How do you get a grip on a surface whose charged groups are comfortable in water? Our target, an SMI1/KNR4 family protein from Flavobacteriaceae, presents a cluster of glutamates on its strands, beside a loop with exposed backbone and a phenylalanine. A binder has to make up for the water it displaces there, and ours is a nanobody of 121 residues. Every structure and binding change I describe is a computational prediction, not an experimental observation.

Here is the target: MPFPLEEKYITETESELNVKFPSEFKNRMIKSNGGELLISGKFEFELYPFFDKSDRKRISRTCNHIGLETKNAREWNGFPENGIAIGADGFGNQLILTHNGNGNLTDELYFTESRDTTSGKNS

And here is the starting nanobody: DVQLVESGGGLVQPGGSLRLSCAASGFISSLKKTGWFRQAPGKEREFIGAIRTRSGNQYYEVSEKGRFTISRDNSKNTLYLQMNSLRPEDTAVYYCAATRRVYSPHDFEYWGQGTLVTVSS

Numbering runs sequentially along each chain, without an antibody scheme. At the start, the binder's Lys32 in CDR1, and Arg52 and Arg54 in CDR2, form salt bridges with target glutamates, while CDR3 lies against the target's Glu46, Tyr48 and the loop around Gly90. Each step modifies the best design so far, which I call the baseline.

We begin with Arg52Lys/Tyr103Arg, and the predicted result is a loss of binding relative to the baseline. The binder's Arg52 pairs with the target's Glu36 and Glu44, hydrogen-bonds to the backbone of Glu44 and Asp89, and rests on Phe91. The binder's Tyr103, in CDR3, lies against the target's Glu46, Tyr48 and Asn64. The variant cannot be placed reliably, and this step alone cannot apportion the loss.

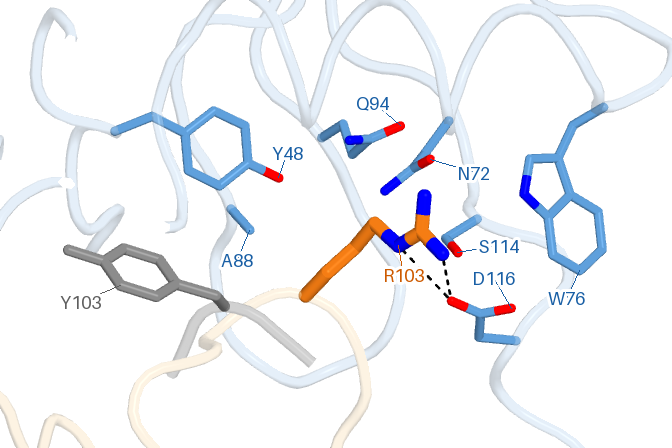
Tyr103Arg near the target's Tyr48, Trp76 and Asp116, with the old side chain gray, the new one orange and target residues blue. In every panel, a dashed line is a polar contact in that particular model; some don't hold up in repeat predictions, and the text doesn't count them.

According to the prediction, Arg52Lys by itself makes the binder worse at holding the target. Lysine keeps the charge but lacks arginine's broad, flat group, which donates hydrogen bonds in several directions. That may matter in this setting, though there is no dependable structure to check.

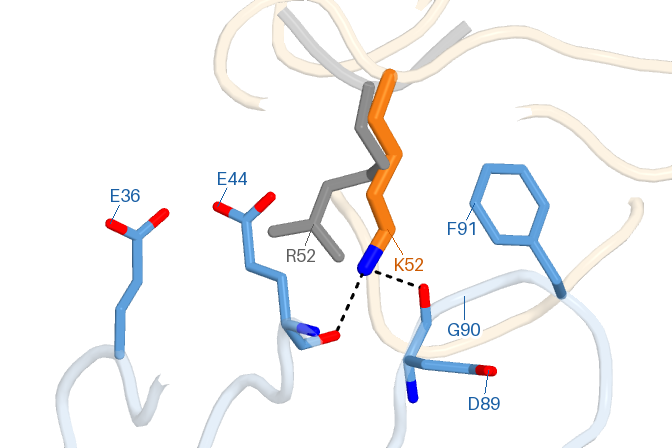
Arg52Lys with the target's Glu36, Glu44, Asp89 and Phe91.

The Arg52Lys/His106Tyr replacements compromise predicted affinity. The binder's His106, in CDR3, only grazes the target's Thr117 and Thr118. Where the tyrosine would sit is uncertain, but it does not make up for the lysine.

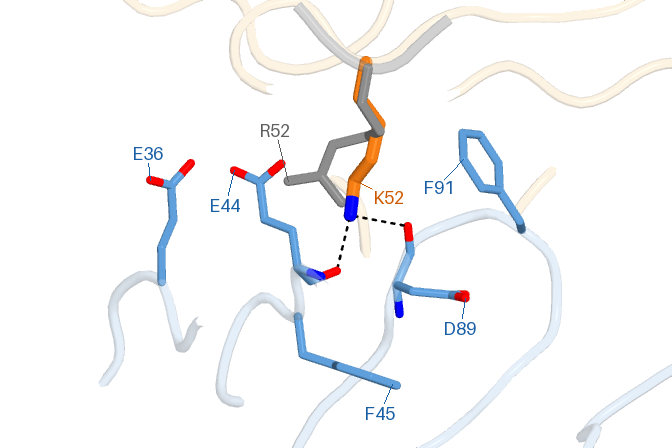
Arg52Lys among the target's Glu36, Glu44, Phe45 and Asp89.

With Ser55Thr/Val102Ile/Pro105Gln in place, modelled binding falls. In CDR2, the binder's Ser55 hydrogen-bonds to the target's Glu44. In CDR3, its Val102 touches the target's Glu46 and Asp89 and bonds backbone to backbone with Gly90, while its Pro105 sits against the target's Phe91 and Gly92. Each replacement adds bulk, so crowding is possible, but no trustworthy arrangement emerges.

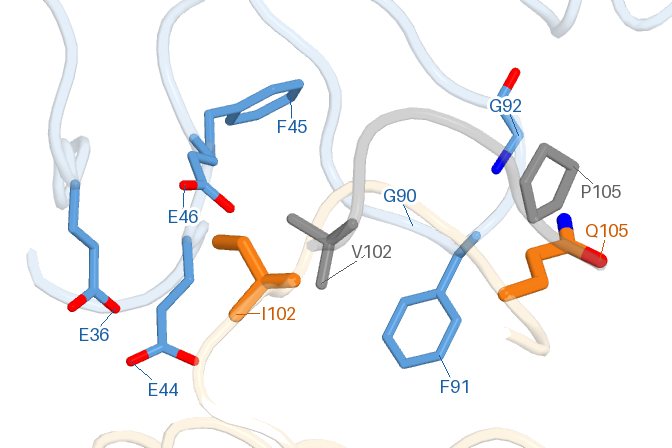
Val102Ile and Pro105Gln with the target's Glu44, Glu46, Gly90 and Phe91.

Following Val102Ile/Pro105Gln, the target is expected to be bound less well than by the baseline. So the threonine is not needed for a loss. Isoleucine enlarges a side chain that branches close to the backbone, and glutamine removes proline's restraint. Either might disturb CDR3, but the new contacts are unresolved.

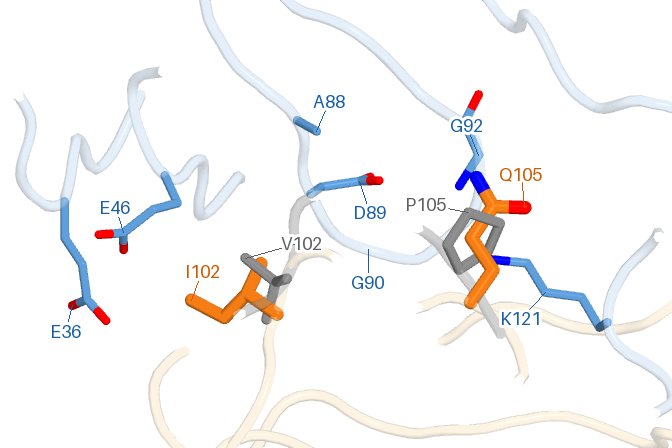
Val102Ile and Pro105Gln with the target's Glu46, Asp89, Gly90 and Gly92.

Next we examine Ser104Arg, in CDR3, and the computed result is a gain in binding. The serine only brushes the target's Gly90; the arginine brushes both Gly90 and Glu69. Such light contacts explain little, although a long, positive side chain plausibly suits the acidic surroundings. Arg104 joins the baseline.

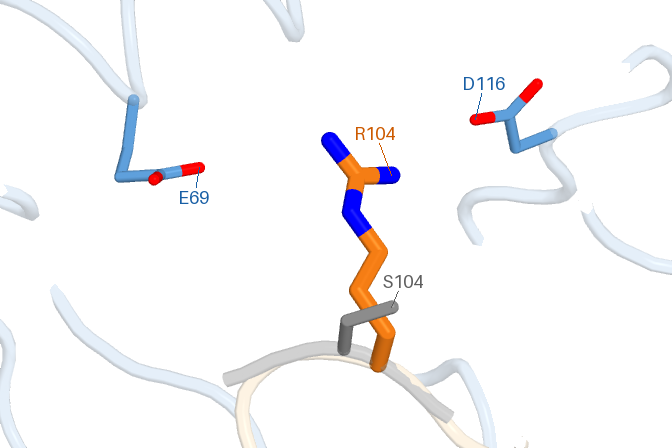
Ser104Arg with the target's Glu69 and Asp116.

The prediction says Arg52Leu/Arg54Phe/Val102Asp makes the binder far worse at holding the target. In this baseline, the binder's Arg52 pairs with the target's Glu44, and its Arg54 with the target's Glu36. Both positive charges go, and a negative one arrives where valine met the target's Glu46 and Asp89. Charge mismatch is a reasonable inference, though the variant's placement is uncertain.

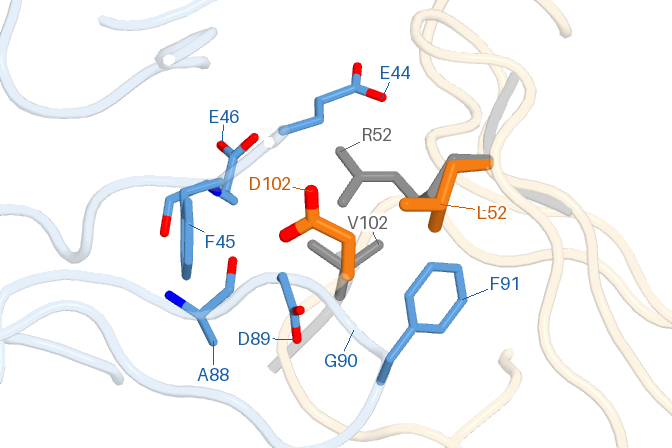
Val102Asp and Arg52Leu, laid onto the earlier design's pose, with the target's Glu44, Glu46, Asp89 and Phe91.

The Arg54Tyr/Tyr59Phe/Tyr103Arg combination severely weakens predicted affinity. It removes the charge that paired with the target's Glu36, the hydroxyl from a CDR2 ring lying on the target's Phe91, and the aromatic ring beside the target's Tyr48. Without a credible structure or separate replacements, we cannot tell which matters most.

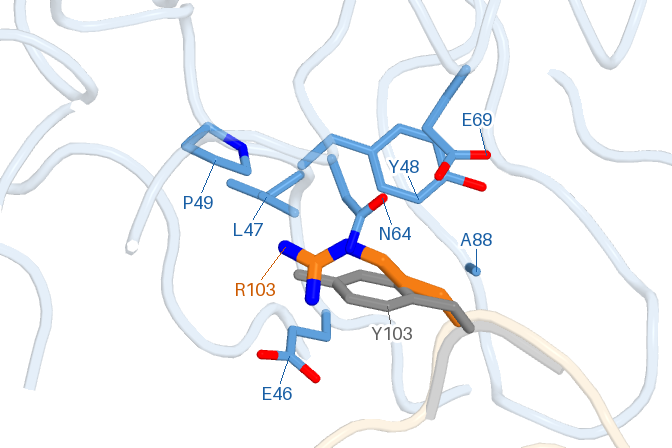
Tyr103Arg with the target's Glu46, Tyr48, Asn64 and Glu69.

With Ser55Thr/Tyr103Lys/Phe108Tyr, computed binding drops sharply. The binder's Ser55 fits against the target's Glu44 and hydrogen-bonds to it, whereas its Phe108, in CDR3, has no lasting contact. The variant has no reliable pose, but I suspect that lysine is a poor substitute for a ring lying across the target's Glu46, Tyr48 and Asn64.

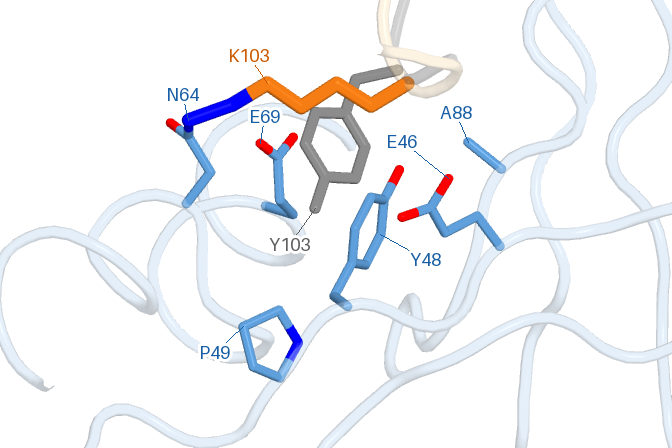
Tyr103Lys with the target's Glu46, Tyr48, Pro49 and Asn64.

After Arg52Leu, the target is predicted to be held far less well than by the baseline. Leucine's side chain can supply neither the salt bridge to the target's Glu44 nor the hydrogen bonds to the backbone of Glu44 and Asp89. Its placement is unresolved, but this isolated replacement suggests that hydrophobic contact with the target's Phe91 is not enough.

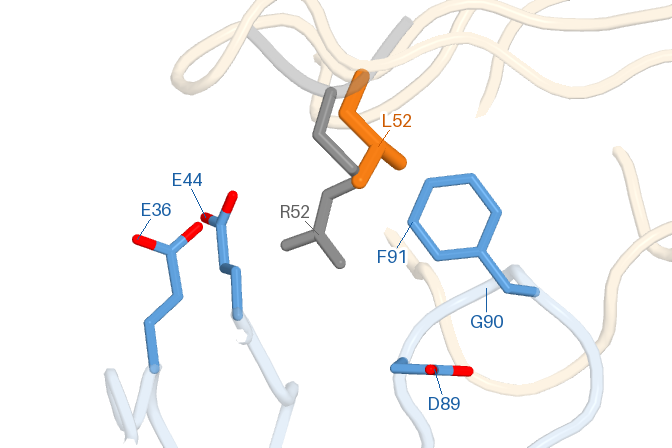
Arg52Leu with the target's Glu36, Glu44, Asp89 and Phe91.

For Arg52Lys/Val102Leu, the modelled result is a large gain in binding over the baseline. The binder's Lys52 preserves the arginine's contacts with the target's Glu44, Asp89 and Phe91. Its Leu102 keeps valine's contacts and adds a backbone hydrogen bond to the target's Glu46. Elsewhere, the binder's Arg101 now pairs with that glutamate and its Tyr103 reaches the target's Pro49, while its Asn57 loses a hydrogen bond to the target's Lys42 backbone.

Remember that Arg52Lys alone was unfavorable in the starting design. Leucine may seat CDR3 better, but it is never tried alone, and the binder now carries Arg104 too. The lysine's effect may depend on its company. Both replacements go forward.

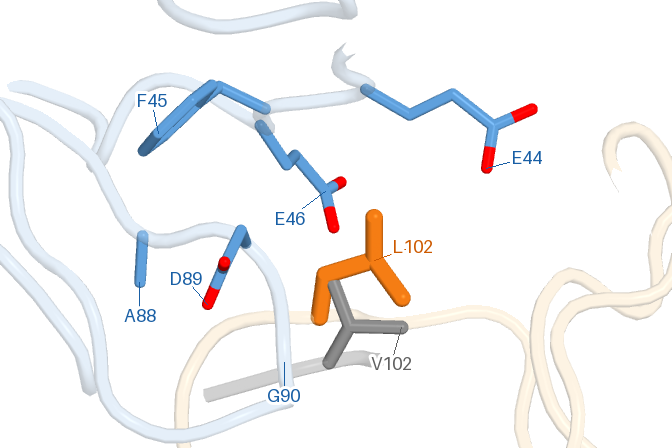
Val102Leu with the target's Glu44, Glu46, Asp89 and Gly90.

According to the prediction, Asn57Ser/Arg101Ser/Pro105Gln makes the binder better at holding the target. Binder position 57 stays in faint contact with the target's Lys42 and Phe91, and Gln105 rests on the target's Phe91 and Gly92 as proline did. Position 101 gives up its salt bridge to the target's Glu46, but the binder's Lys32 takes one up. The binder's Tyr103 trades contact with the target's Pro49 for a hydrogen bond to the Leu47 backbone, and its Lys52 loses the salt bridge to the target's Glu44. The gain may come from this redistribution, and all three replacements enter the baseline.

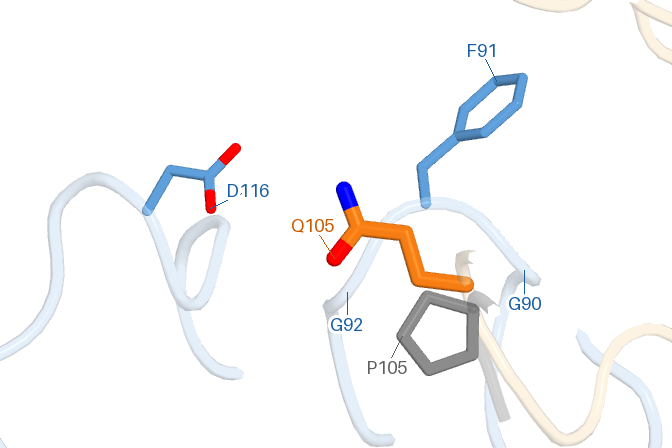
Pro105Gln with the target's Gly90, Phe91 and Gly92.

The Leu102Ile/Tyr103Lys pair greatly reduces computed affinity. These binder neighbors together cover the target's Glu46 through Tyr48, along with Asn64, Asp89 and Gly90. Moving the branch at one and removing the ring at the other could spoil that fit, although the variant yields no convincing complex.

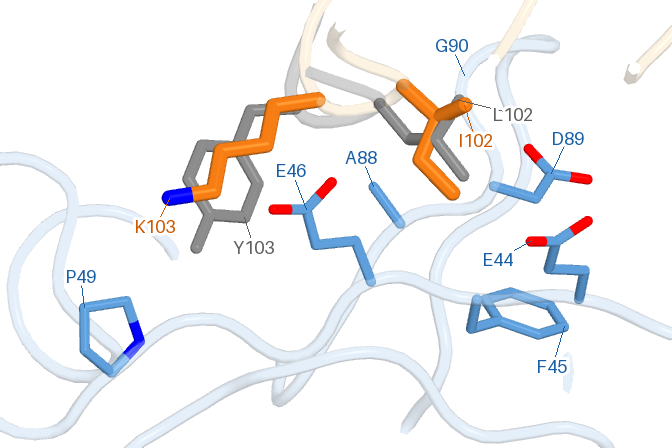
Leu102Ile and Tyr103Lys with the target's Glu44, Glu46, Pro49 and Gly90.

With Arg104His in place, predicted binding stays about level. By now the binder's Arg104 forms a salt bridge with the target's Glu69, and histidine offers a hydrogen bond instead. Apparently either polar contact will serve. The baseline keeps arginine.

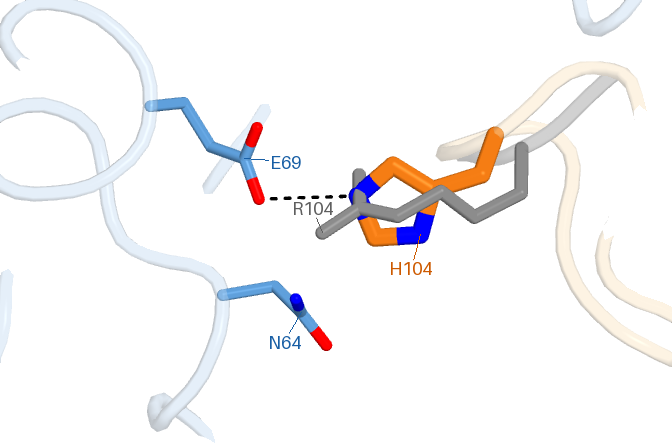
Arg104His with the target's Asn64 and Glu69.

Following His106Tyr/Asp107Glu, the target is expected to be bound better than by the baseline. Neither of the old CDR3 residues holds a persistent contact. The binder's Tyr106 now leans on the target's Ser119, while its Glu107 still has no steady partner. The ring's added contact is a plausible cause, but the replacements are not separated here, and both are kept.

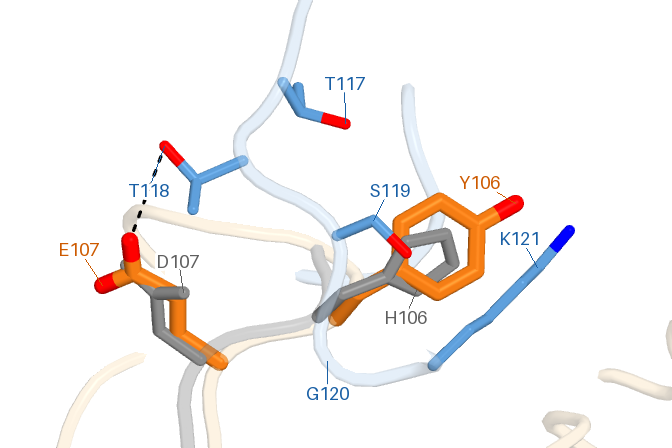
His106Tyr and Asp107Glu with the target's Thr117, Thr118, Ser119 and Lys121.

When we examine Ala50Leu/Ser55Lys, the predicted result is a large loss of binding. In CDR2, Leu50 presses on the target's Phe91, which alanine hardly reached; the binder's Ser57 also gains contact with that ring, while its Lys33 loses it. The binder's Lys55 lies against the target's Leu38 and Glu44 without serine's hydrogen bonds, and its Leu102 loses contact with that glutamate. The missing hydrogen bonds may be the cost, and notice that the added charge brings no salt bridge.

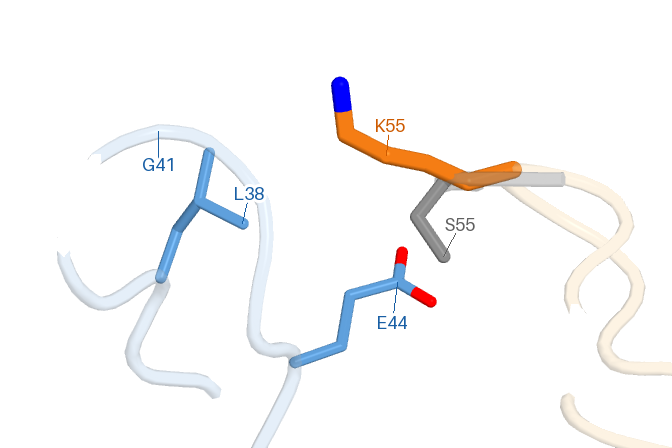
Ser55Lys with the target's Leu38, Gly41 and Glu44.

In the model, Arg54Asn/Ser57Thr/Leu102Tyr leaves the binder far worse at holding the target. The binder's Tyr102 retains leucine's contacts and adds the target's Phe45, and its Thr57 settles against the target's Phe91. Its Lys52 exchanges close packing with the target's Glu44 for a salt bridge. But the binder's Asn54 scarcely reaches the target's Glu36 and Glu44, so the salt bridge to Glu36 is gone. That loss, or strain from the larger ring, may outweigh the new contacts.

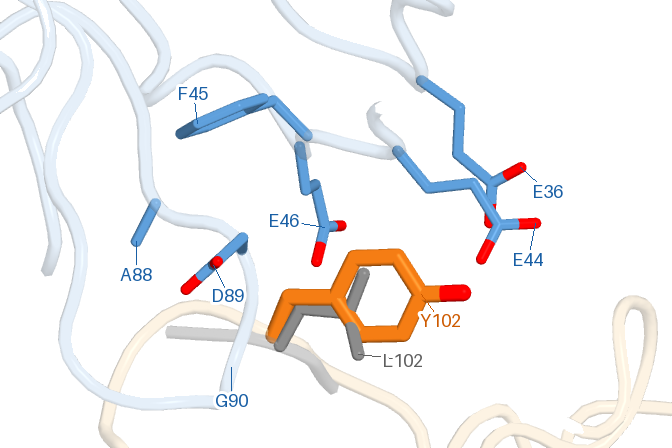
Leu102Tyr with the target's Glu44, Phe45, Glu46 and Gly90.

The Lys52Phe replacement severely compromises predicted affinity. The binder's Lys52 hydrogen-bonds to the target backbone at Glu44 and Asp89, which a phenyl ring cannot do. No reliable structure results, but as with leucine here, the likely problem is backbone oxygens left without a donor.

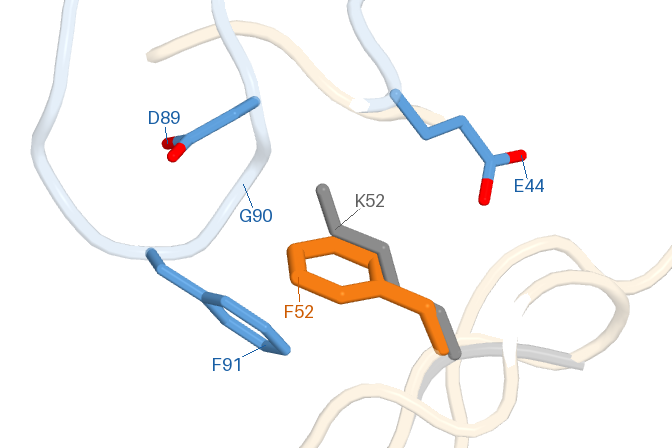
Lys52Phe, laid onto the earlier design's pose, with the target's Glu44, Asp89, Gly90 and Phe91.

The best design overall therefore carries Arg52Lys/Asn57Ser/Arg101Ser/Val102Leu/Ser104Arg/Pro105Gln/His106Tyr/Asp107Glu. It is predicted to bind far better than the start, and its interface is modelled with confidence.

Here is its sequence: DVQLVESGGGLVQPGGSLRLSCAASGFISSLKKTGWFRQAPGKEREFIGAIKTRSGSQYYEVSEKGRFTISRDNSKNTLYLQMNSLRPEDTAVYYCAATRSLYRQYEFEYWGQGTLVTVSS

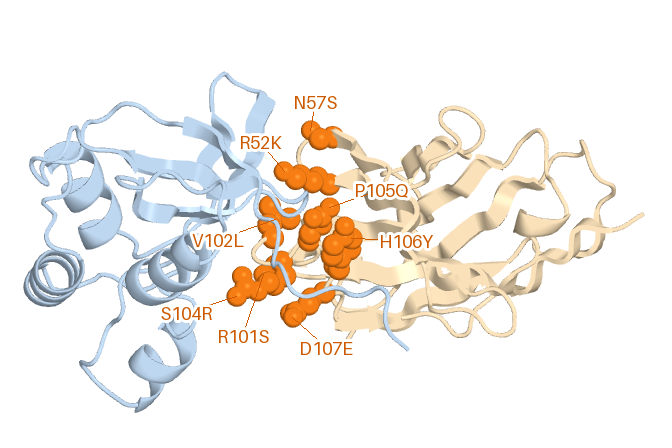
The whole final complex, with the target pale blue, the binder pale orange and side chains that differ from the start as orange spheres.

So what does this target want? The predictions favor well-placed positive groups and hydrogen-bond donors. The binder's Lys32 and Arg54 meet the target's Glu36, with Lys32 also reaching the target's Glu46. A small hydroxyl side chain at binder position 55 suits the target's Glu44. Position 52 favors a positive donor for the target backbone, arginine or lysine according to context.

Around these, the favored design has the binder's Lys33, Tyr59 and Gln105 against the target's Phe91. It has leucine at binder position 102, with its backbone bonded to the target's Glu46 and Gly90, and tyrosine at 103 against the target's Tyr48. At the edges, the predictions favor arginine or histidine at binder position 104 to reach the target's Glu69, and possibly tyrosine at 106.

They argue most directly against hydrophobic side chains at binder position 52. Less certainly, because these replacements come only in combinations, they disfavor losing Arg54, enlarging Ser55, putting isoleucine, aspartate or tyrosine at 102, and trading Tyr103 for a positive charge. Even on this acidic surface, the predictions favor keeping a fitted ring or hydrogen bond over simply adding charge.